Side-chain substitutions in a nanobody against a bacterial ABM domain-containing protein

A lone phenylalanine, set in a helix near several lysines, marks the site considered here on a bacterial ABM domain-containing protein. The site also takes in neighbouring strands and a loop.

Target sequence: MVRLAKIVIDSTQLENYKALLKEEIETSVRVEPGVITLYAVSEKNNPAHITILEIYADTSAYKAHLQAPHFIKYKTGTKDMVKSLELAEADPLVPGMKIK

Starting nanobody (VHH) sequence: ELQLVESGGGLVQAGGSLTVSCAASGFISDIHKMGWSRQAPGKERELVAGIDIEEFLLYADTVKGRFTISRDNAKNTLYLQMNSLKPEDTAMYYCARSKRYIIDDSGSTYWGQGTQVTVSG

All structures and binding effects described here are computed, and none has been measured. Each trial alters the best design so far, called the incumbent, and is judged against it. Substitutions always belong to the binder, and numbering is sequential along each chain rather than by an antibody scheme.

1. F56H, in CDR2, is predicted to be deleterious. Histidine replaces a hydrophobic ring with a smaller, more polar one. Neither the starting design nor the variant can be placed reliably on the target, so contacts cannot explain the difference.

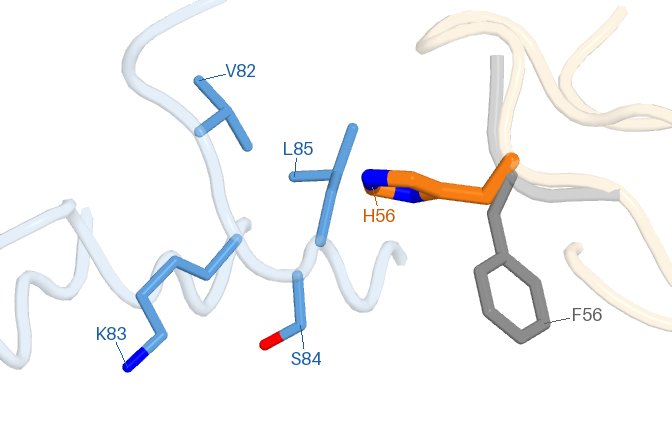
F56H near target V82, K83, S84 and L85, with the old binder laid onto the new pose, the old side chain in gray, the new one in orange and target residues in blue. Here and below, any dashes link polar atoms that lie close in one sampled model; some don't hold up in repeat predictions, and the text doesn't count them.

2. D52I, also in CDR2, scores below the starting design. A small acidic side chain becomes a branched hydrophobic one. The charge may matter, but the binding geometry is again unresolved in both designs, and the aspartate stays.

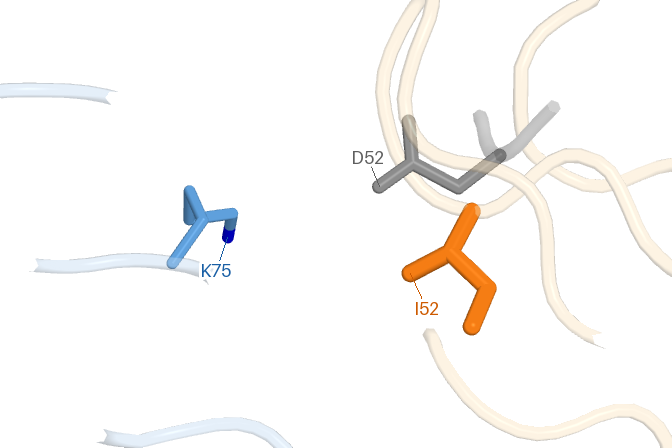
D52I beside target K75.

3. Combining D52A in CDR2 with Y101W in CDR3 has a negative predicted effect. One substitution removes a carboxylate and the other enlarges an aromatic side chain. There is no dependable model of the complex, and the cost cannot be divided between them.

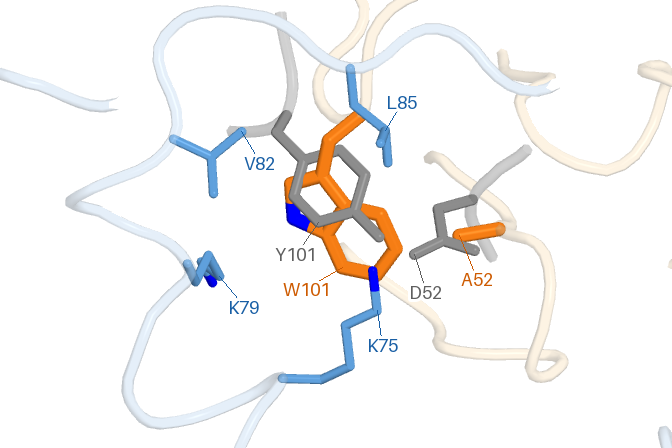
D52A and Y101W with target K75, K79, V82 and L85.

4. H32L, in CDR1, is predicted to be beneficial. The nanobody now takes a well-defined position, with its L32 resting against L85 on a target strand. Leucine plausibly suits this nonpolar neighbour better than a polar imidazole does. H32L is carried forward.

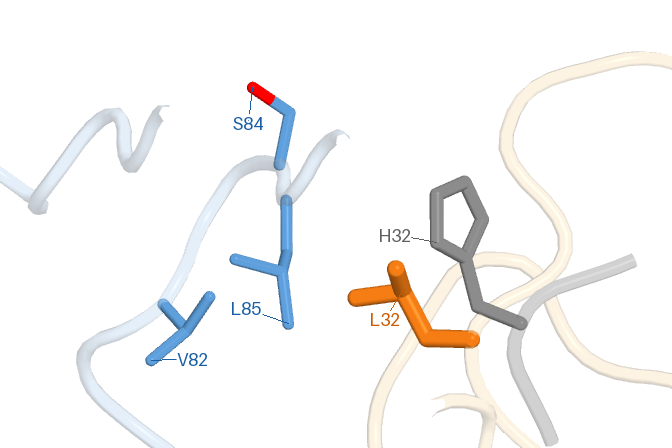
H32L with target V82, S84 and L85.

5. With E54W and E55I in CDR2, the modelled interaction gets much weaker. In the incumbent, binder E54 forms a salt bridge with target K75, makes a backbone hydrogen bond to target Y62 and lies against target L85, while binder E55 only grazes target L66. The variant has no reliable placement. Removing two acids from a loop facing a lysine-rich surface is a likely cause, although the bulk of tryptophan could also contribute.

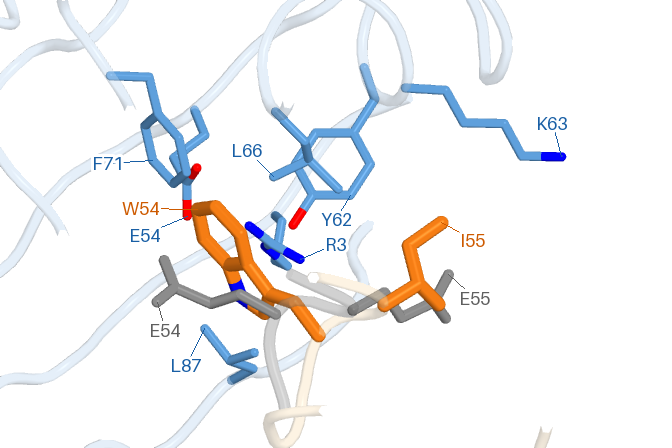
E54W and E55I laid onto the earlier design's pose, with target R3, E54, Y62, K63 and L66.

6. L32K in CDR1 and I53D in CDR2 together score far below the incumbent. Binder L32 and I53 both cover target L85, and I53 also reaches target L87. With both positions charged, the model no longer settles on a binding geometry. These strand leucines probably favor nonpolar partners, since charged groups are costly to take out of water.

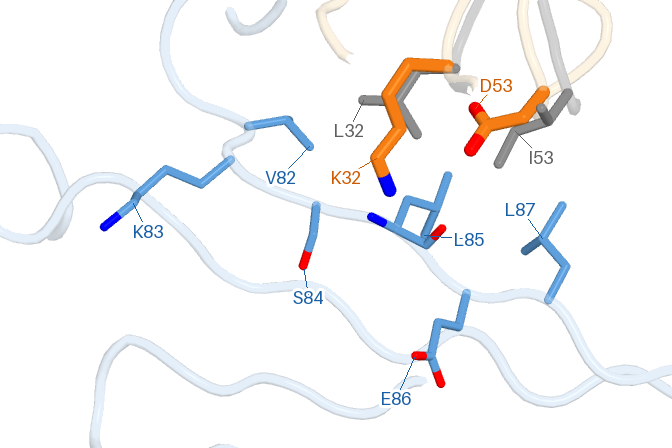
L32K and I53D laid onto the earlier design's pose, along target residues V82 to L87.

7. Y101L and I102V, both in CDR3, have a large positive predicted effect. Binder Y101 hydrogen-bonds to target K75 and lies against K75, K79 and V82, whereas leucine keeps only the K79 and V82 contacts. At position 102, a marginal touch on target D80 becomes close packing with K79 and D80. The smaller side chains may let the loop seat better, though neither can be credited alone. The gain comes even though binder E54 draws near the like charge of target E54. Both substitutions join the incumbent.

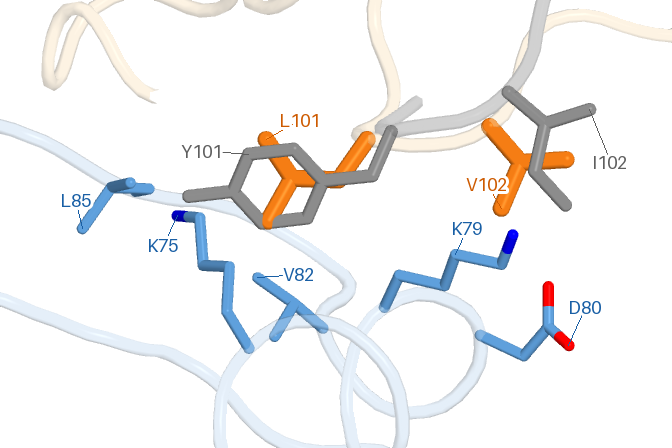
Y101L and I102V with target K75, K79, D80, V82 and L85.

8. S29P in CDR1, paired with the reversion L101Y, is predicted to be strongly deleterious. Position 29 makes no lasting target contact as either residue. Tyrosine recovers its hydrogen bond to target K75 and still meets V82, but the K79 contact goes. Binder E54 also loses a salt bridge with target R3 as it moves away from target E54. Tyrosine may shift the interface, while proline could separately distort CDR1.

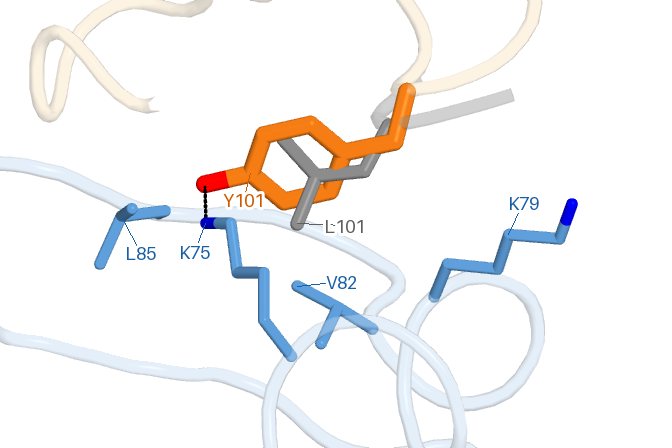
L101Y with target K75, K79, V82 and L85.

9. L32K on its own scores below the incumbent. Lysine trades nonpolar contact with target L85 for a hydrogen bond to that residue's backbone and a salt bridge with target E86. Meanwhile binder L101 and V102 both leave target K79, and L101 meets L85. The new polar bonds apparently do not repay the lost packing, so leucine stays.

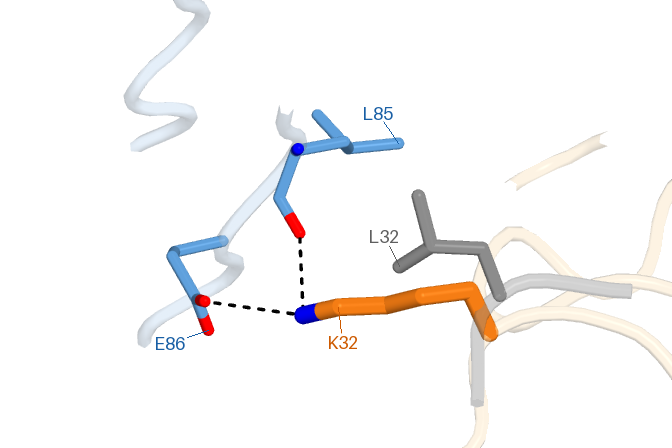
L32K beside target L85 and E86.

10. F56W makes the modelled interaction far weaker. In the incumbent, binder F56 nestles among the helical target residues F71, I72, K75 and T76. With tryptophan, no trustworthy arrangement of the complex emerges, which suggests that the larger indole does not fit this recess.

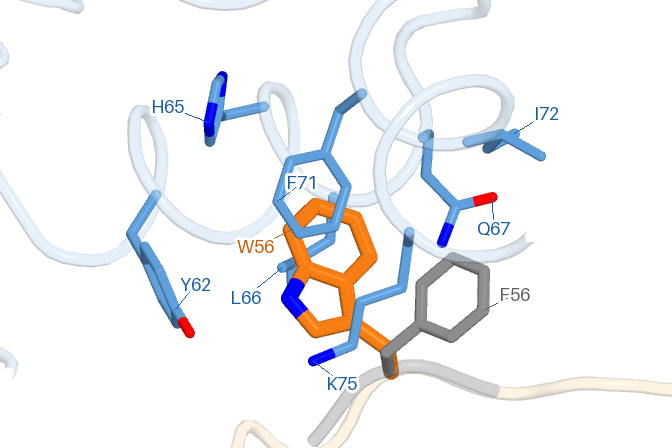
F56W laid onto the earlier design's pose, with target Y62, L66, F71, I72 and K75.

11. For F56Y, the predicted effect is strongly negative. Only a hydroxyl is added to the ring that sits against target F71, I72, K75 and T76, yet the nanobody loses its defined position. The hydroxyl may be crowded, or buried without a partner. Together with the histidine and tryptophan results, this points to a site sensitive to both shape and polarity.

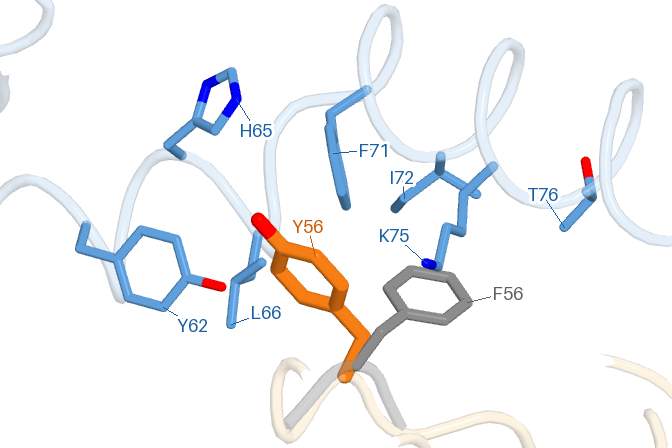
F56Y laid onto the earlier design's pose, with target Y62, F71, I72, K75 and T76.

12. L58E, in CDR2, scores above the incumbent. Leucine only brushes target T76 and K79, whereas glutamate forms a salt bridge with K79. Exchanging an underused hydrophobic group for a complementary charge probably explains the gain, even though binder K33 now lies near the same positive lysine. L58E is retained.

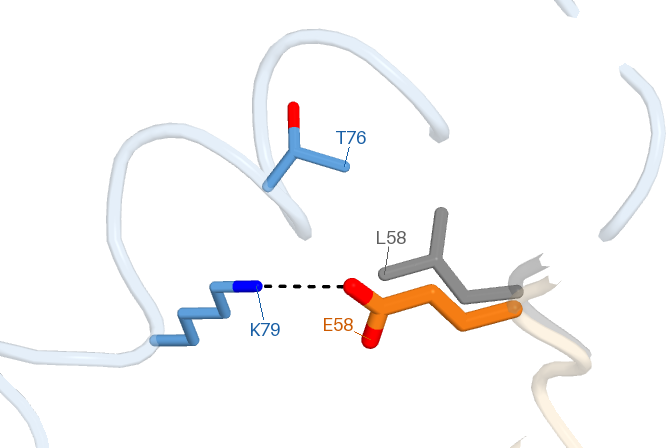
L58E beside target T76 and K79.

13. Taken alone, I53D is predicted to be deleterious. Isoleucine covers target L85 and L87, but aspartate keeps only a glancing contact with L87. Binder E54 comes to lie against target L87, which seemingly does not make up for the missing hydrophobic side chain.

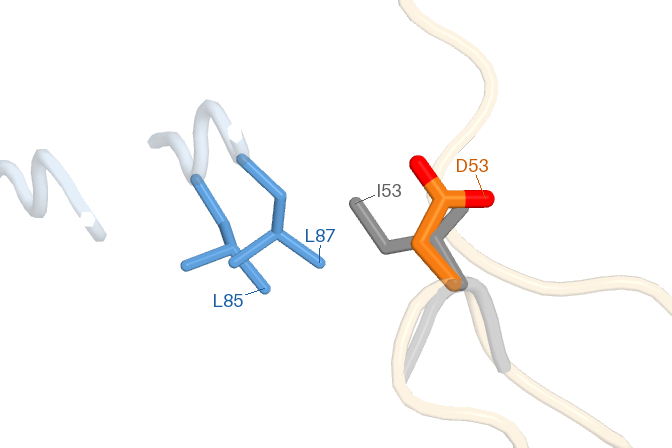
I53D with target L85 and L87.

14. L101Y with V102T weakens the modelled interaction. Tyrosine keeps the contacts with target K79 and V82 and adds packing and a hydrogen bond at K75. Threonine hydrogen-bonds to target D80 but gives up valine's packing against K79 and D80. As in trial 8, binder E54 loses its salt bridge with target R3, which hints at an indirect cost of tyrosine, although neither trial isolates it. Added hydrogen bonds need not help, because polar groups already make such bonds with water.

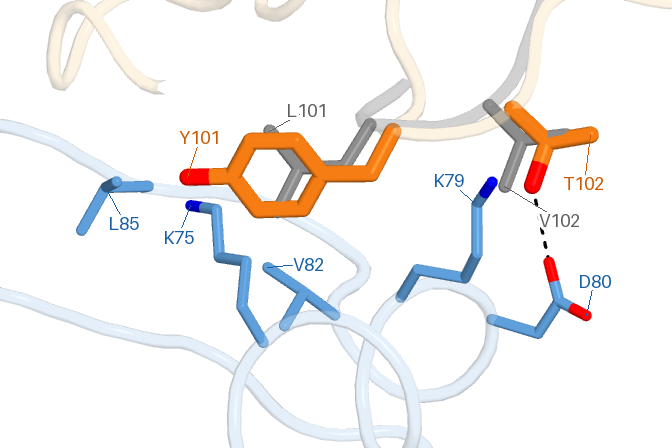
L101Y and V102T with target K75, K79, D80, V82 and L85.

15. I53F scores far below the incumbent. Phenylalanine still meets target L85 and L87, and the changes appear next door. Binder E54 exchanges its backbone hydrogen bond to target Y62 for a different hydrogen bond to that residue, and moves from target L85 to L66. The bulkier ring seems to displace CDR2, so hydrophobicity alone appears insufficient at position 53.

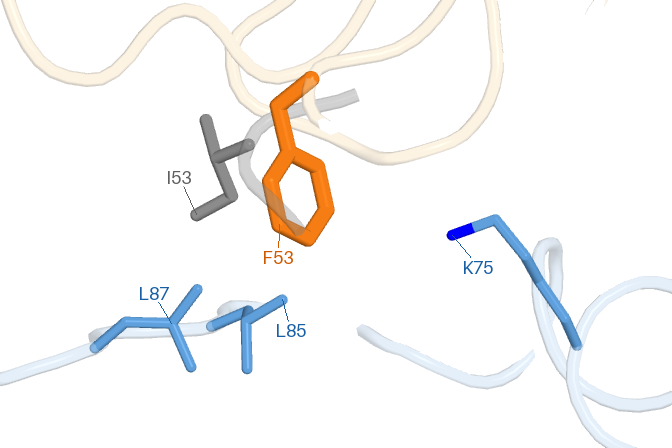
I53F with target K75, L85 and L87.

16. L101H has a large negative predicted effect. Histidine touches target K79 and V82 just as leucine does, but binder R100 loses its hydrogen bond to the backbone of target D80. A flat, polar ring probably matches the valine and the lysine's hydrocarbon stem poorly, unsettling the adjacent part of CDR3.

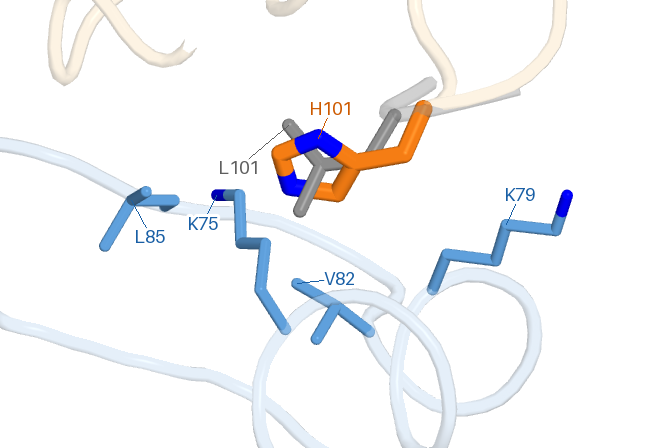
L101H with target K75, K79, V82 and L85.

17. With L101I, the modelled interaction gets weaker. Contacts with target K79 and V82 persist, but the bond from binder R100 to the target D80 backbone is again lost. Binder K33 is no longer near target K79, a relief that appears insufficient. Since isoleucine and leucine are isomers, branching next to the backbone is the likely difficulty.

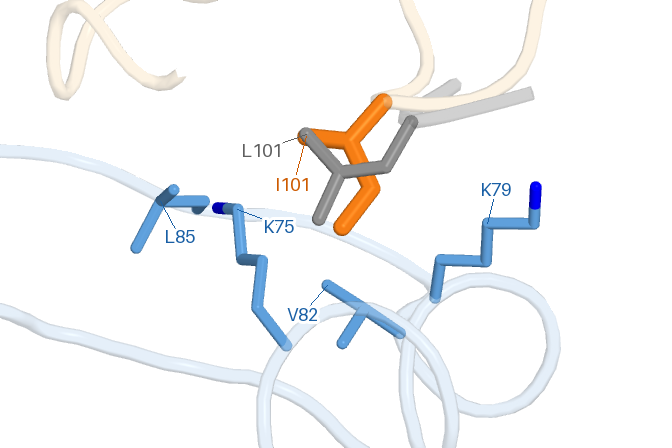
L101I with target K75, K79, V82 and L85.

18. F56M and E58A, both in CDR2, are predicted to be highly deleterious together. They remove the ring lodged against target F71, I72, K75 and T76 and the salt bridge with target K79, and the variant cannot be positioned with confidence. Both losses may contribute, but their shares are unknown.

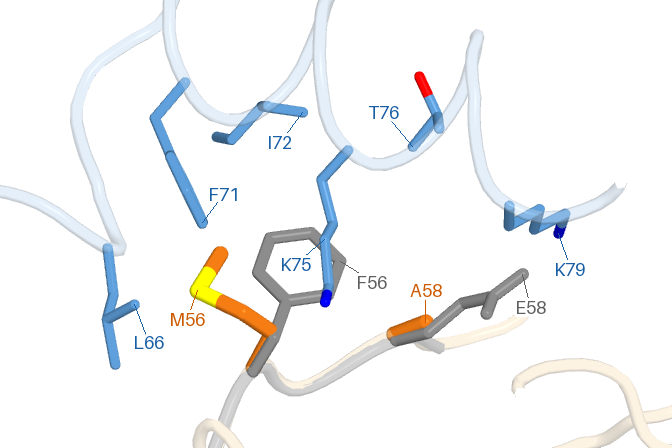
F56M and E58A laid onto the earlier design's pose, with target F71, I72, K75, T76 and K79.

The best design overall is the incumbent from trial 12. It carries H32L, L58E, Y101L and I102V, scores far above the start and has a confidently predicted interface.

Final sequence: ELQLVESGGGLVQAGGSLTVSCAASGFISDILKMGWSRQAPGKERELVAGIDIEEFLEYADTVKGRFTISRDNAKNTLYLQMNSLKPEDTAMYYCARSKRLVIDDSGSTYWGQGTQVTVSG

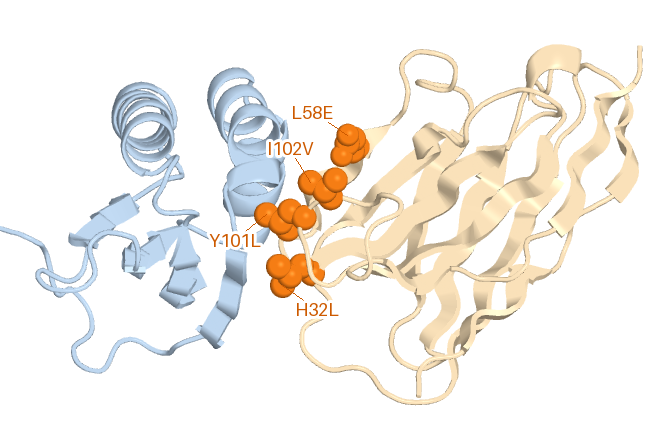
The whole final complex, with the target in pale blue, the binder in pale orange and the side chains that differ from the start as orange spheres.

Against this target, the predictions favor closely fitted hydrophobic side chains in three places. Binder F56 sits against the helical surface of target F71, I72, K75 and T76. Binder L32 and I53 together cover the strand at target S84, L85 and L87. In CDR3, L101 and V102 between them meet target K79, D80 and V82, while binder R100 bonds to the D80 backbone.

Around these contacts, the predictions favor an acidic CDR2 facing the target's basic residues. Binder D52 pairs with target K75, binder E54 with target R3 and K75, binder E55 with target K63, and binder E58 with target K79. Single substitutions support the acids at positions 52 and 58, whereas 54 and 55 are tested only together.

The predictions disfavor removing those acids, placing lysine or histidine at 32, placing aspartate or phenylalanine at 53, and replacing the phenyl ring at 56, even with a close relative. At 101 they prefer leucine to its isomer and to histidine, and designs with tyrosine there also rank lower. Well-fitted nonpolar packing is generally predicted to be worth more here than a polar bond gained at its expense.